User: A leucine in a loop, flanked by two glycines, marks the site on this target, a PTS EIIB type-2 domain-containing protein from Paenibacillus.

The target sequence is: MTLKINVVCTSGLGTSLMIRIHLEALLREQGLRADIEHMDVASLGLSPAADLIVGAHHIADSLPPRLLEQAEWIPLENMTDRNYLRTKLLESPRFLAWREREKGLRE

The starting minibinder is: SRRRLMRRIREIYEEVKREYIAGDPIVIEIADRTVDEAFSRYGGNPEMSDREFLERLLEAYLELVEEDPKFKEFYKELRKLLN

Co-folded model of the target and the binder:
């Protein structure tokens, strides 16, 4: 099963794309692949359900509440520090469960 | 025309890239993909005016500047097109 990550910011281009680039690099380090899309908040509400939603912490109030009930929200306070982003992923129960399942399949 | 605006945006973008951030590959990658995504998403959208298209691109760069001031010259030079 492929993990689905929606990365969101106000414009759907700048900050969300930056976060996506860092996420892609982090997953590549582990030999892992996820389905990552970057988008604005409006597109997020129209998109299929994701496993994780990632974005700057200040946009949380703009997110539709029902999306937050179906996906794990990962708020970021720093968008330029890859080590910080790695830490936030490792705190995510849904990410960890998926990674453990992927490791089991490789064995 | 949209085509002419996009060509002008590309020219400005390439000039800024050469002069201000040539030695930082991660900043260049983010800037490259931001302009390419804007062109892909909005370049062919007939419902979006040229000013709205430019404003969407500028909004993206303003967000990037807030996170990393290395994007400042992209925003500043592109913003001149609003005048």
């Amino acid at each position: 099963m492929t993990l689905k990550i929606n990365v969101v910011c106000t414009s759907g281009l700048g900050t969300s794309l930056m976060i996506r680039i860092h996420l892609e690099a982090l997953l590549r380090e582990q030999g892992l692949r996820a389905d990552i899309e970057h988008m604005d908040v409006a597109s997020l509400g129209l998109s299929p359900a994701a496993d994780l939603i990632v974005g700057a912490h200040h946009i949380a109030d703009s997110l539709p509440p029902r999306l937050l009930e179906q996906a794990e929200w990962i708020p970021l306070e720093n968008m330029t520090d890859r080590n910080y982003l790695r830490t936030k992923l490792l705190e995510s129960p849904r990410f960890l469960a998926w990674r453990e399942r992927e490791k089991g399949l490789r064995e | 025309s949209r085509r002419r605006l996009m060509r002008r945006i590309r020219e400005i973008y390439e000039e800024v890239k050469r002069e201000y951030i040539a030695g930082d590959p991660i900043v260049i990658e983010i800037a490259d993909r931001t302009v390419d995504e804007a062109f892909s998403r909005y370049g062919g959208n007939p419902e979006m005016s040229d000013r709205e298209f430019l404003e969407r691109l500028l909004e993206a760069y303003l967000e990037l500047v807030e996170e990393d001031p290395k994007f400042k010259e992209f925003y500043k030079e592109l913003r001149k097109l609003l005048n």

How do they meet?

Reply: All structures and binding effects here are computed, not measured, and may be mistaken. That leucine, the target's Leu13, lies against Glu37 and Arg41 of binder helix 2 and Ala60 of helix 3. The binder's Glu29, Ile30, Arg33, Leu64 and Glu67 cover a target helix bearing Leu17, Met18 and Ile21, while its Glu63 hydrogen-bonds to target Ser11 and Thr15. This design is the first reference, the best so far, on which each candidate is built and against which it is judged.

User: What does E52S/E67F do?

Reply: It is predicted to be deleterious. Binder Glu67 rests on the target's Met18 and Met79, and Phe67 adds Thr15 and Thr80, but binder Glu63 stops packing against target Ser11. Position 52 has no lasting contact either way. These contacts do not clearly explain the decline.

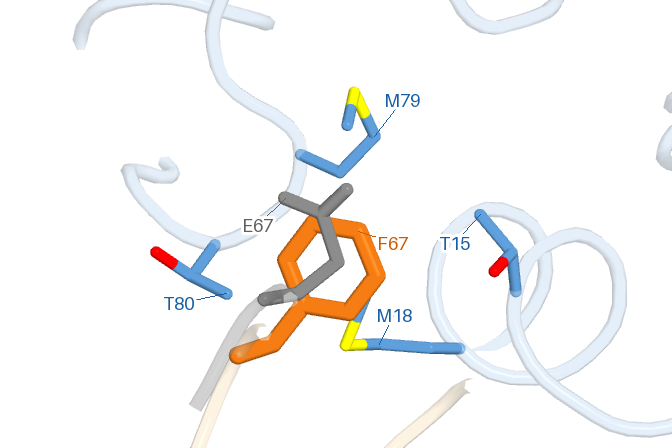
E67F near target Thr15, Met18, Met79 and Thr80, with the old side chain gray, the new one orange and target residues blue. Only one of the repeated predictions is pictured each time, with dashes for its possible hydrogen bonds; a bond that most other predictions lack is treated as absent in the text.

User: What about R56H/E59R/L64F?

Reply: This candidate is expected to be a weaker binder. In the reference's helix 3, Arg56 grazes target Leu13, Glu59 touches target Ser11, and Leu64 sits on target Gly14 and Met18. The candidate cannot be placed reliably, so its contacts are unknown. A ring at 64 may fit poorly so near the target's backbone.

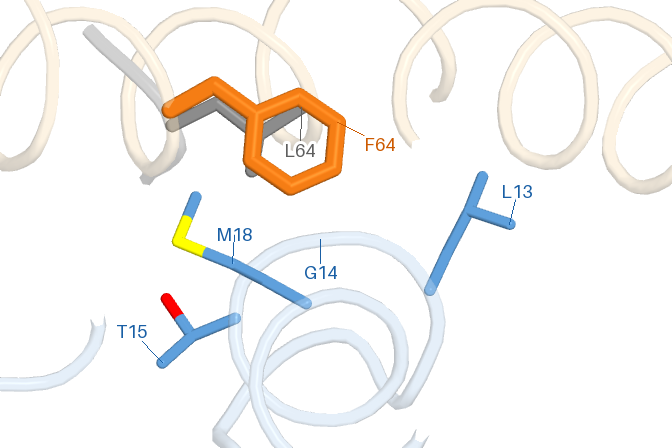
L64F beside target Leu13, Gly14, Thr15 and Met18.

User: And R4E/A38F/E59S?

Reply: The combination is predicted to be deleterious, with no dependable binding geometry. Binder Arg4 is outside the interface, Ala38 just reaches target Leu13, and Glu59 lies against target Ser11. Phenylalanine might crowd position 38, though its effect cannot be separated from the others.

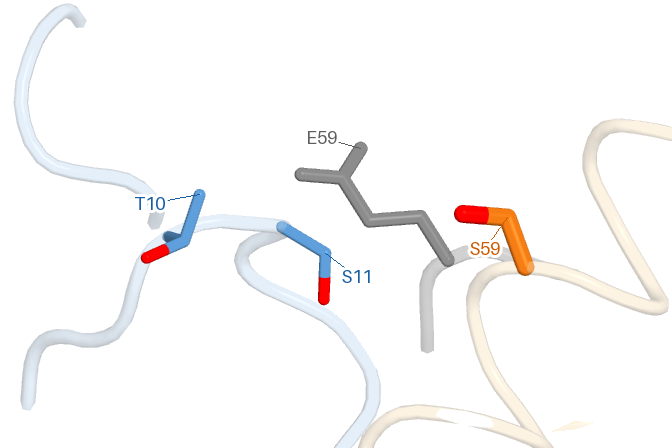
E59S near target Thr10 and Ser11.

User: How does A60Y/E67W fare?

Reply: A weaker binder is expected. Large aromatics replace binder Ala60, on target Leu13, and Glu67, on target Met18 and Met79. Such nonpolar partners generally suit rings, but the candidate's placement is uncertain and the result remains unexplained.

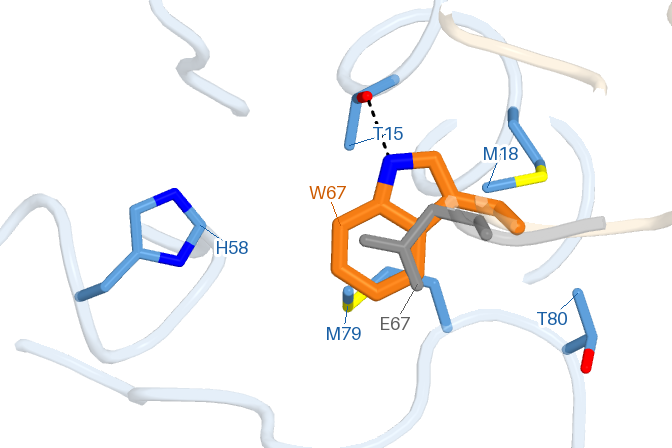
E67W among target Thr15, Met18, His58, Met79 and Thr80.

User: What happens with R33W/E37T/E67N?

Reply: It is predicted to be deleterious. Binder Arg33 lies across target Leu17 and Ile21 and forms a salt bridge with Glu24, despite the target's like-charged Arg20 nearby. Tryptophan cannot keep that bridge, which may matter. The side chains facing target Leu13 and Met18 also shorten, and no trustworthy arrangement emerges.

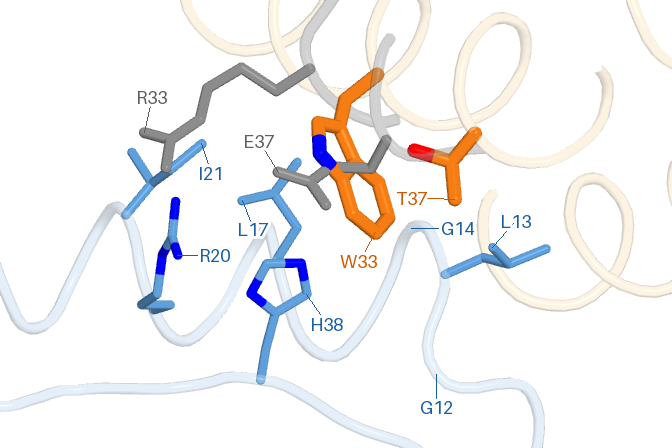
R33W/E37T with target Leu13, Leu17, Arg20, Ile21 and His38.

User: And I26E/Y42F/L64F?

Reply: This is expected to be a much weaker binder, and its position on the target is unresolved. Binder Ile26 only brushes target Ile21, His22 and Arg82, as Tyr42 does target Leu13. L64F alters a closer contact, making it a suspect again, but a new charge at 26 could also cost something.

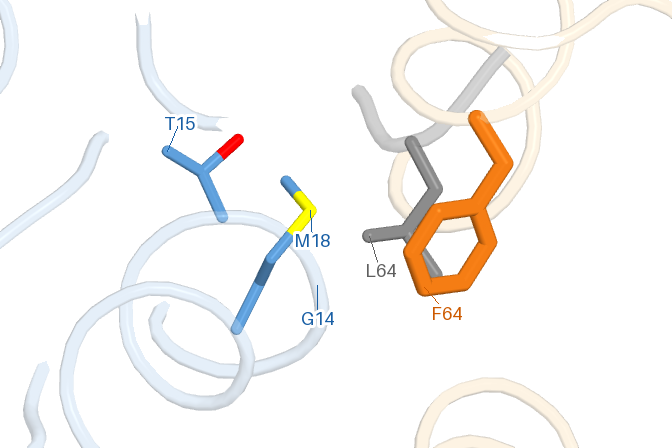
L64F next to target Gly14, Thr15 and Met18.

User: What comes of E29W/E67Q?

Reply: The pair is predicted to be deleterious. Binder Glu29 leans on target Ile21, and Glu67 on the two methionines. Glutamine keeps glutamate's length without its charge, whereas tryptophan adds considerable bulk. Without a credible model of the complex, neither can be singled out.

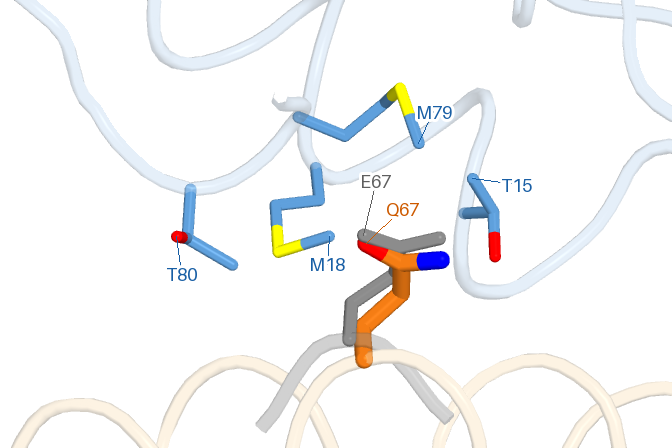
E67Q near target Thr15, Met18, Met79 and Thr80.

User: How about E59Y/A60Y?

Reply: It is predicted to be neutral, so the reference stays. Binder Tyr60 keeps alanine's contact with target Leu13 and reaches Ser11, from which binder positions 59 and 63 partly withdraw. Binder Ile26 settles on target Ile21, but Glu29 nears the target's like-charged Glu24. Gains and losses may cancel.

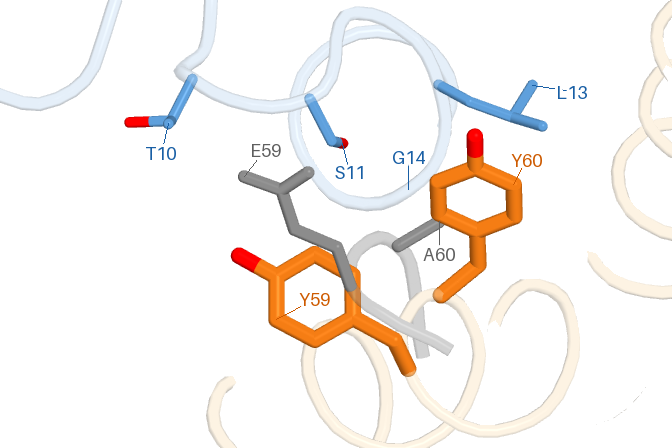
E59Y/A60Y beside target Thr10, Ser11, Leu13 and Gly14.

User: And A38S/A60Y?

Reply: This pair is predicted to be beneficial, and both mutations enter the reference. Binder Tyr60 again spans target Ser11 and Leu13, while Ser38, like alanine, only skims Leu13. Binder Glu59 and Glu63 give up packing against Ser11, and Glu63 loses its bond to that residue's backbone. The ring plausibly compensates by covering more of the loop, but its differing results suggest that accompanying mutations matter.

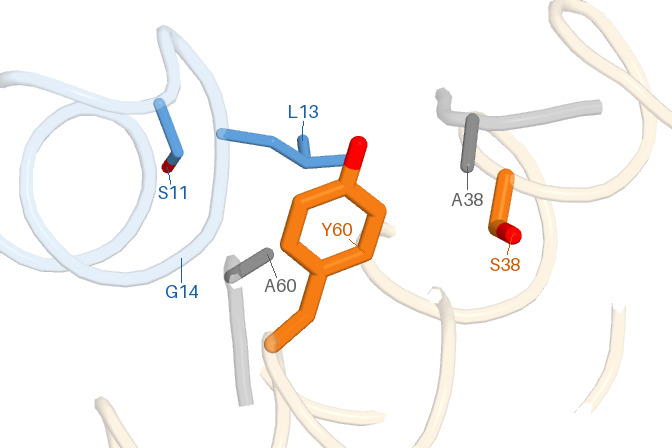
A38S/A60Y with target Ser11, Leu13 and Gly14.

User: What does E37V/E63Q/L64Y do?

Reply: It is predicted to be strongly deleterious, with no reliable placement. In the reference, Glu37 touches target Leu13 and hydrogen-bonds to target His38, a bond valine cannot make. Glutamine at 63 may accept hydrogen bonds from target Ser11 and Thr15 less well than a carboxylate, and tyrosine at 64 may crowd target Gly14.

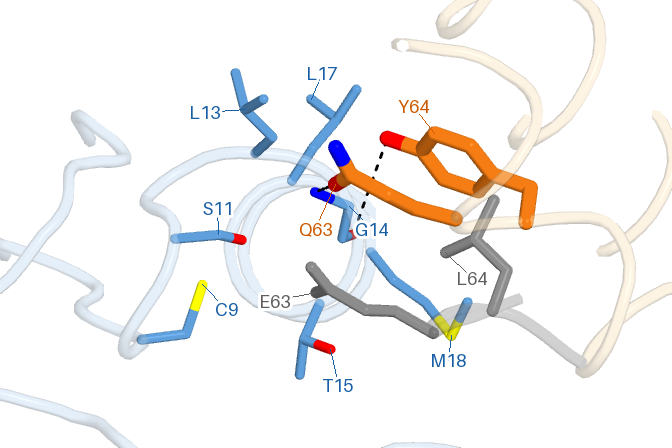
E63Q/L64Y near target Ser11, Gly14, Thr15 and Met18.

User: What about E29Y/D68S?

Reply: A much weaker binder is expected. Binder Glu29 touches target Ile21 close to Glu24, and Asp68, in a binder loop, grazes target Thr80. Removing a repulsion sounds helpful, so the old contacts do not explain the drop, and the new ones cannot be assigned.

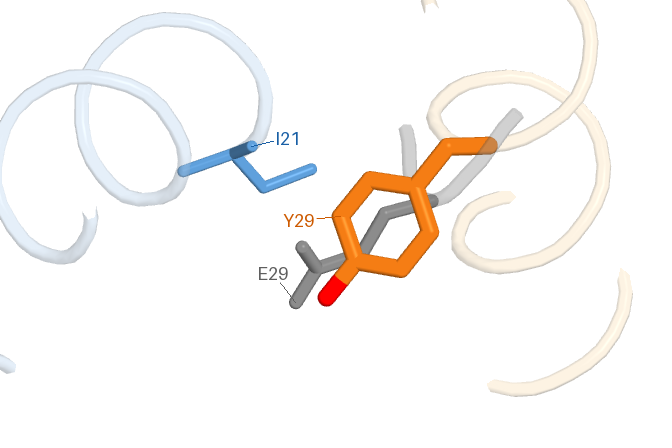
E29Y beside target Ile21.

User: And E29R/I30E?

Reply: These mutations are predicted to be strongly deleterious, leaving the binding geometry uncertain. Arginine at 29 could in principle pair with target Glu24. However, binder Ile30 nestles against target Met18 and Ile21, and burying a carboxylate there would probably carry a large cost in lost hydration.

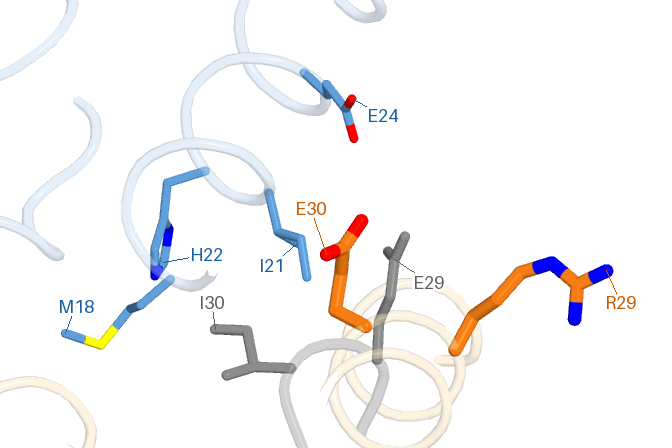
E29R/I30E laid onto the earlier design's pose, with target Met18, Ile21, His22 and Glu24.

User: How does D32E/V35L fare?

Reply: It is expected to be a stronger binder and becomes the reference. Neither helix 2 position touches the target steadily, before or after, and binder Arg41 stops packing against target Leu13, so contacts do not explain the gain. Glutamate and leucine favor helices more than aspartate and valine do, and may steady this one.

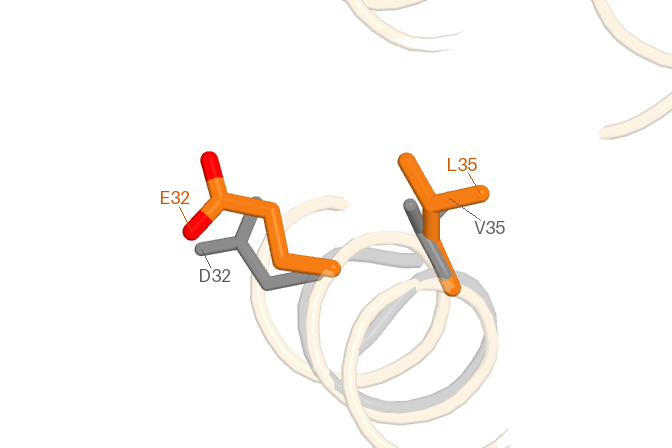
D32E/V35L, with no target residue close enough to draw.

User: What happens with E32D/Y60Q/E67Y?

Reply: It is predicted to be deleterious. Binder Gln60 stays on target Leu13 and hydrogen-bonds to Ser11 and the Gly14 backbone. Binder Tyr67 reaches target Thr15 and Met79 besides Met18, glutamate's only partner in this reference. Losing the ring at 60 or reverting position 32 may outweigh these additions.

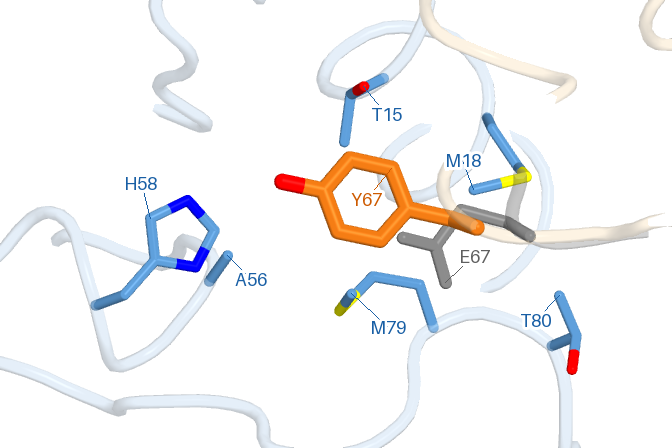
E67Y among target Thr15, Met18, Ala56 and Met79.

User: And I30M/E37D?

Reply: This candidate is expected to be a much weaker binder and has no well-defined position on the target. Both mutations look conservative, yet methionine lacks the branched shape that binder Ile30 sets against target Met18 and Ile21, and aspartate may fall short of target His38. Either could be responsible.

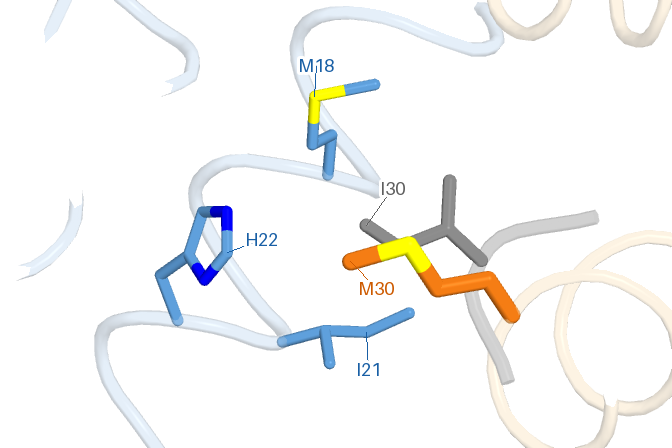
I30M near target Met18, Ile21 and His22.

User: What about I26Y/R41K/E67A?

Reply: The set is predicted to be strongly deleterious. Binder position 26 trades target Ile21 for packing and a hydrogen bond with Arg82. Binder Lys41 loses arginine's bond to the target's Gly12 backbone, and although Ala67 still touches target Met18, Leu64 no longer does. A new peripheral contact apparently cannot repay those losses.

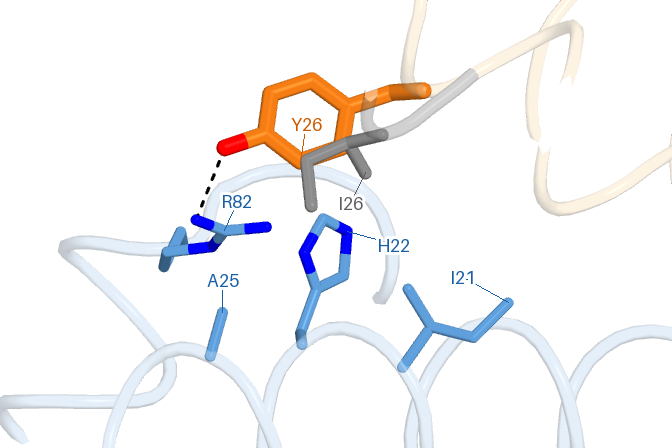
I26Y with target Ile21, His22, Ala25 and Arg82.

User: What comes of A31L/Y60D/L64F?

Reply: A much weaker binder is expected. Binder Asp60 keeps target Leu13 but loses Ser11, and binder Glu63 loses a hydrogen bond to that serine. Phe64 retains leucine's partners, and position 31 stays off the interface. A likely problem is a short acid beside both a nonpolar leucine and the binder's own Glu63.

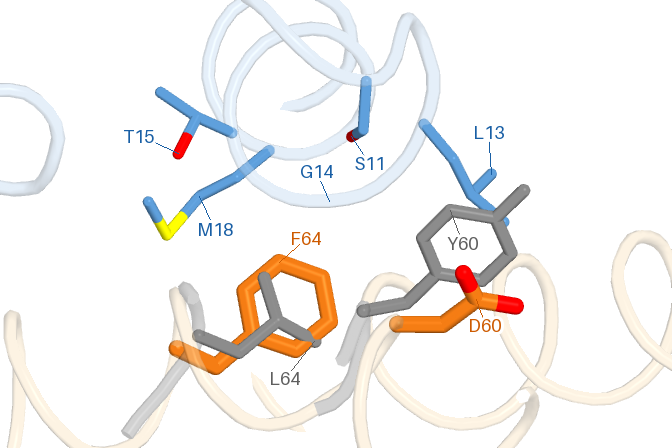
Y60D/L64F beside target Ser11, Leu13, Gly14 and Met18.

User: And S38H/Y60Q?

Reply: It is predicted to be deleterious. The binder's His38, like serine, hardly reaches target Leu13. Its Gln60 again bonds to target Ser11 and Gly14, and its Arg41 regains contact with Leu13. Both glutamine candidates decline, suggesting that tyrosine's broad surface is worth more than these bonds, though neither isolates the mutation.

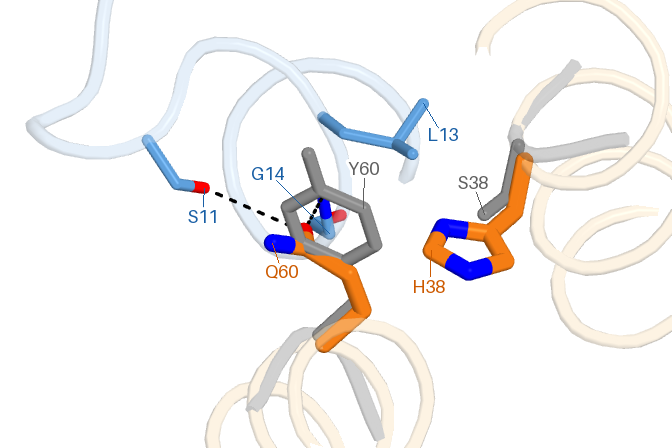
S38H/Y60Q near target Ser11, Leu13 and Gly14.

User: What does I21L/E59S/E67W do?

Reply: It is predicted to be beneficial, and all three mutations are carried forward. Binder positions 21, in helix 1, and 59 have no lasting target contact before or after. Where Glu67 meets only target Met18, Trp67 spreads over Thr15, Met18, Ala56 and Met79. A broad ring on this largely nonpolar patch is a plausible cause, but E67W and E59S each also appear in a candidate predicted to be weaker, so context seems to matter.

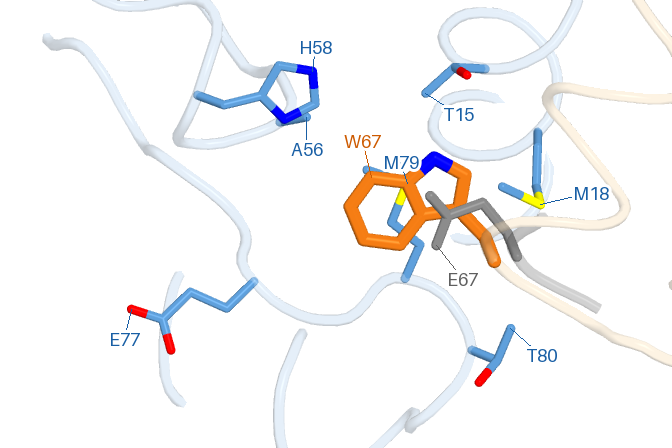
E67W among target Thr15, Met18, Ala56 and Met79.

User: Which design is best overall?

Reply: The one carrying I21L/D32E/V35L/A38S/E59S/A60Y/E67W, which is expected to be a much stronger binder than the start and has a confidently modelled interface.

Its sequence is: SRRRLMRRIREIYEEVKREYLAGDPIVIEIAERTLDESFSRYGGNPEMSDREFLERLLSYYLELVEWDPKFKEFYKELRKLLN

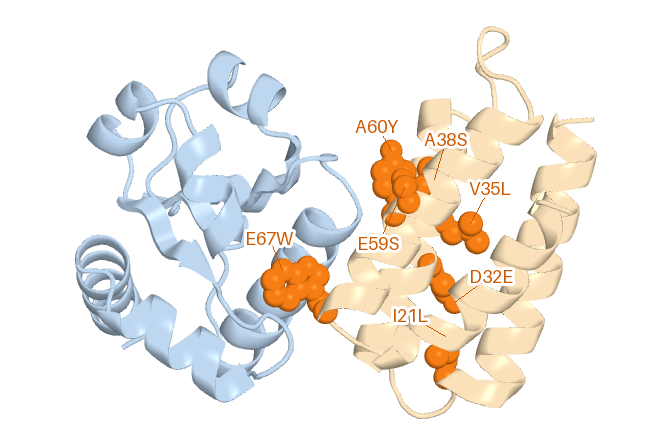
The final complex, with the target pale blue, the binder pale orange and side chains that differ from the start as orange spheres.

User: What does this target want from a binder?

Reply: The predictions favor aliphatic side chains at the center, with binder Ile30 on target Met18 and Ile21, and binder Leu64 on target Gly14 and Met18. Alongside them they favor aromatics: tyrosine at 60 over target Ser11 and Leu13, and tryptophan at 67 over the methionine patch. Long polar side chains complete the fit, with binder Glu63 bonding to target Ser11 and Thr15, Arg41 to target Gly12, Glu37 to target His38, and Arg33 to target Glu24. Helix-favoring residues at 32 and 35 may give support.

They disfavor candidates with rings at binder positions 29, 38 or 64, an acid or methionine at 30, glutamine or aspartate at 60, or shorter side chains at 37 and 41. Every candidate combines mutations, so each of these preferences is an inference.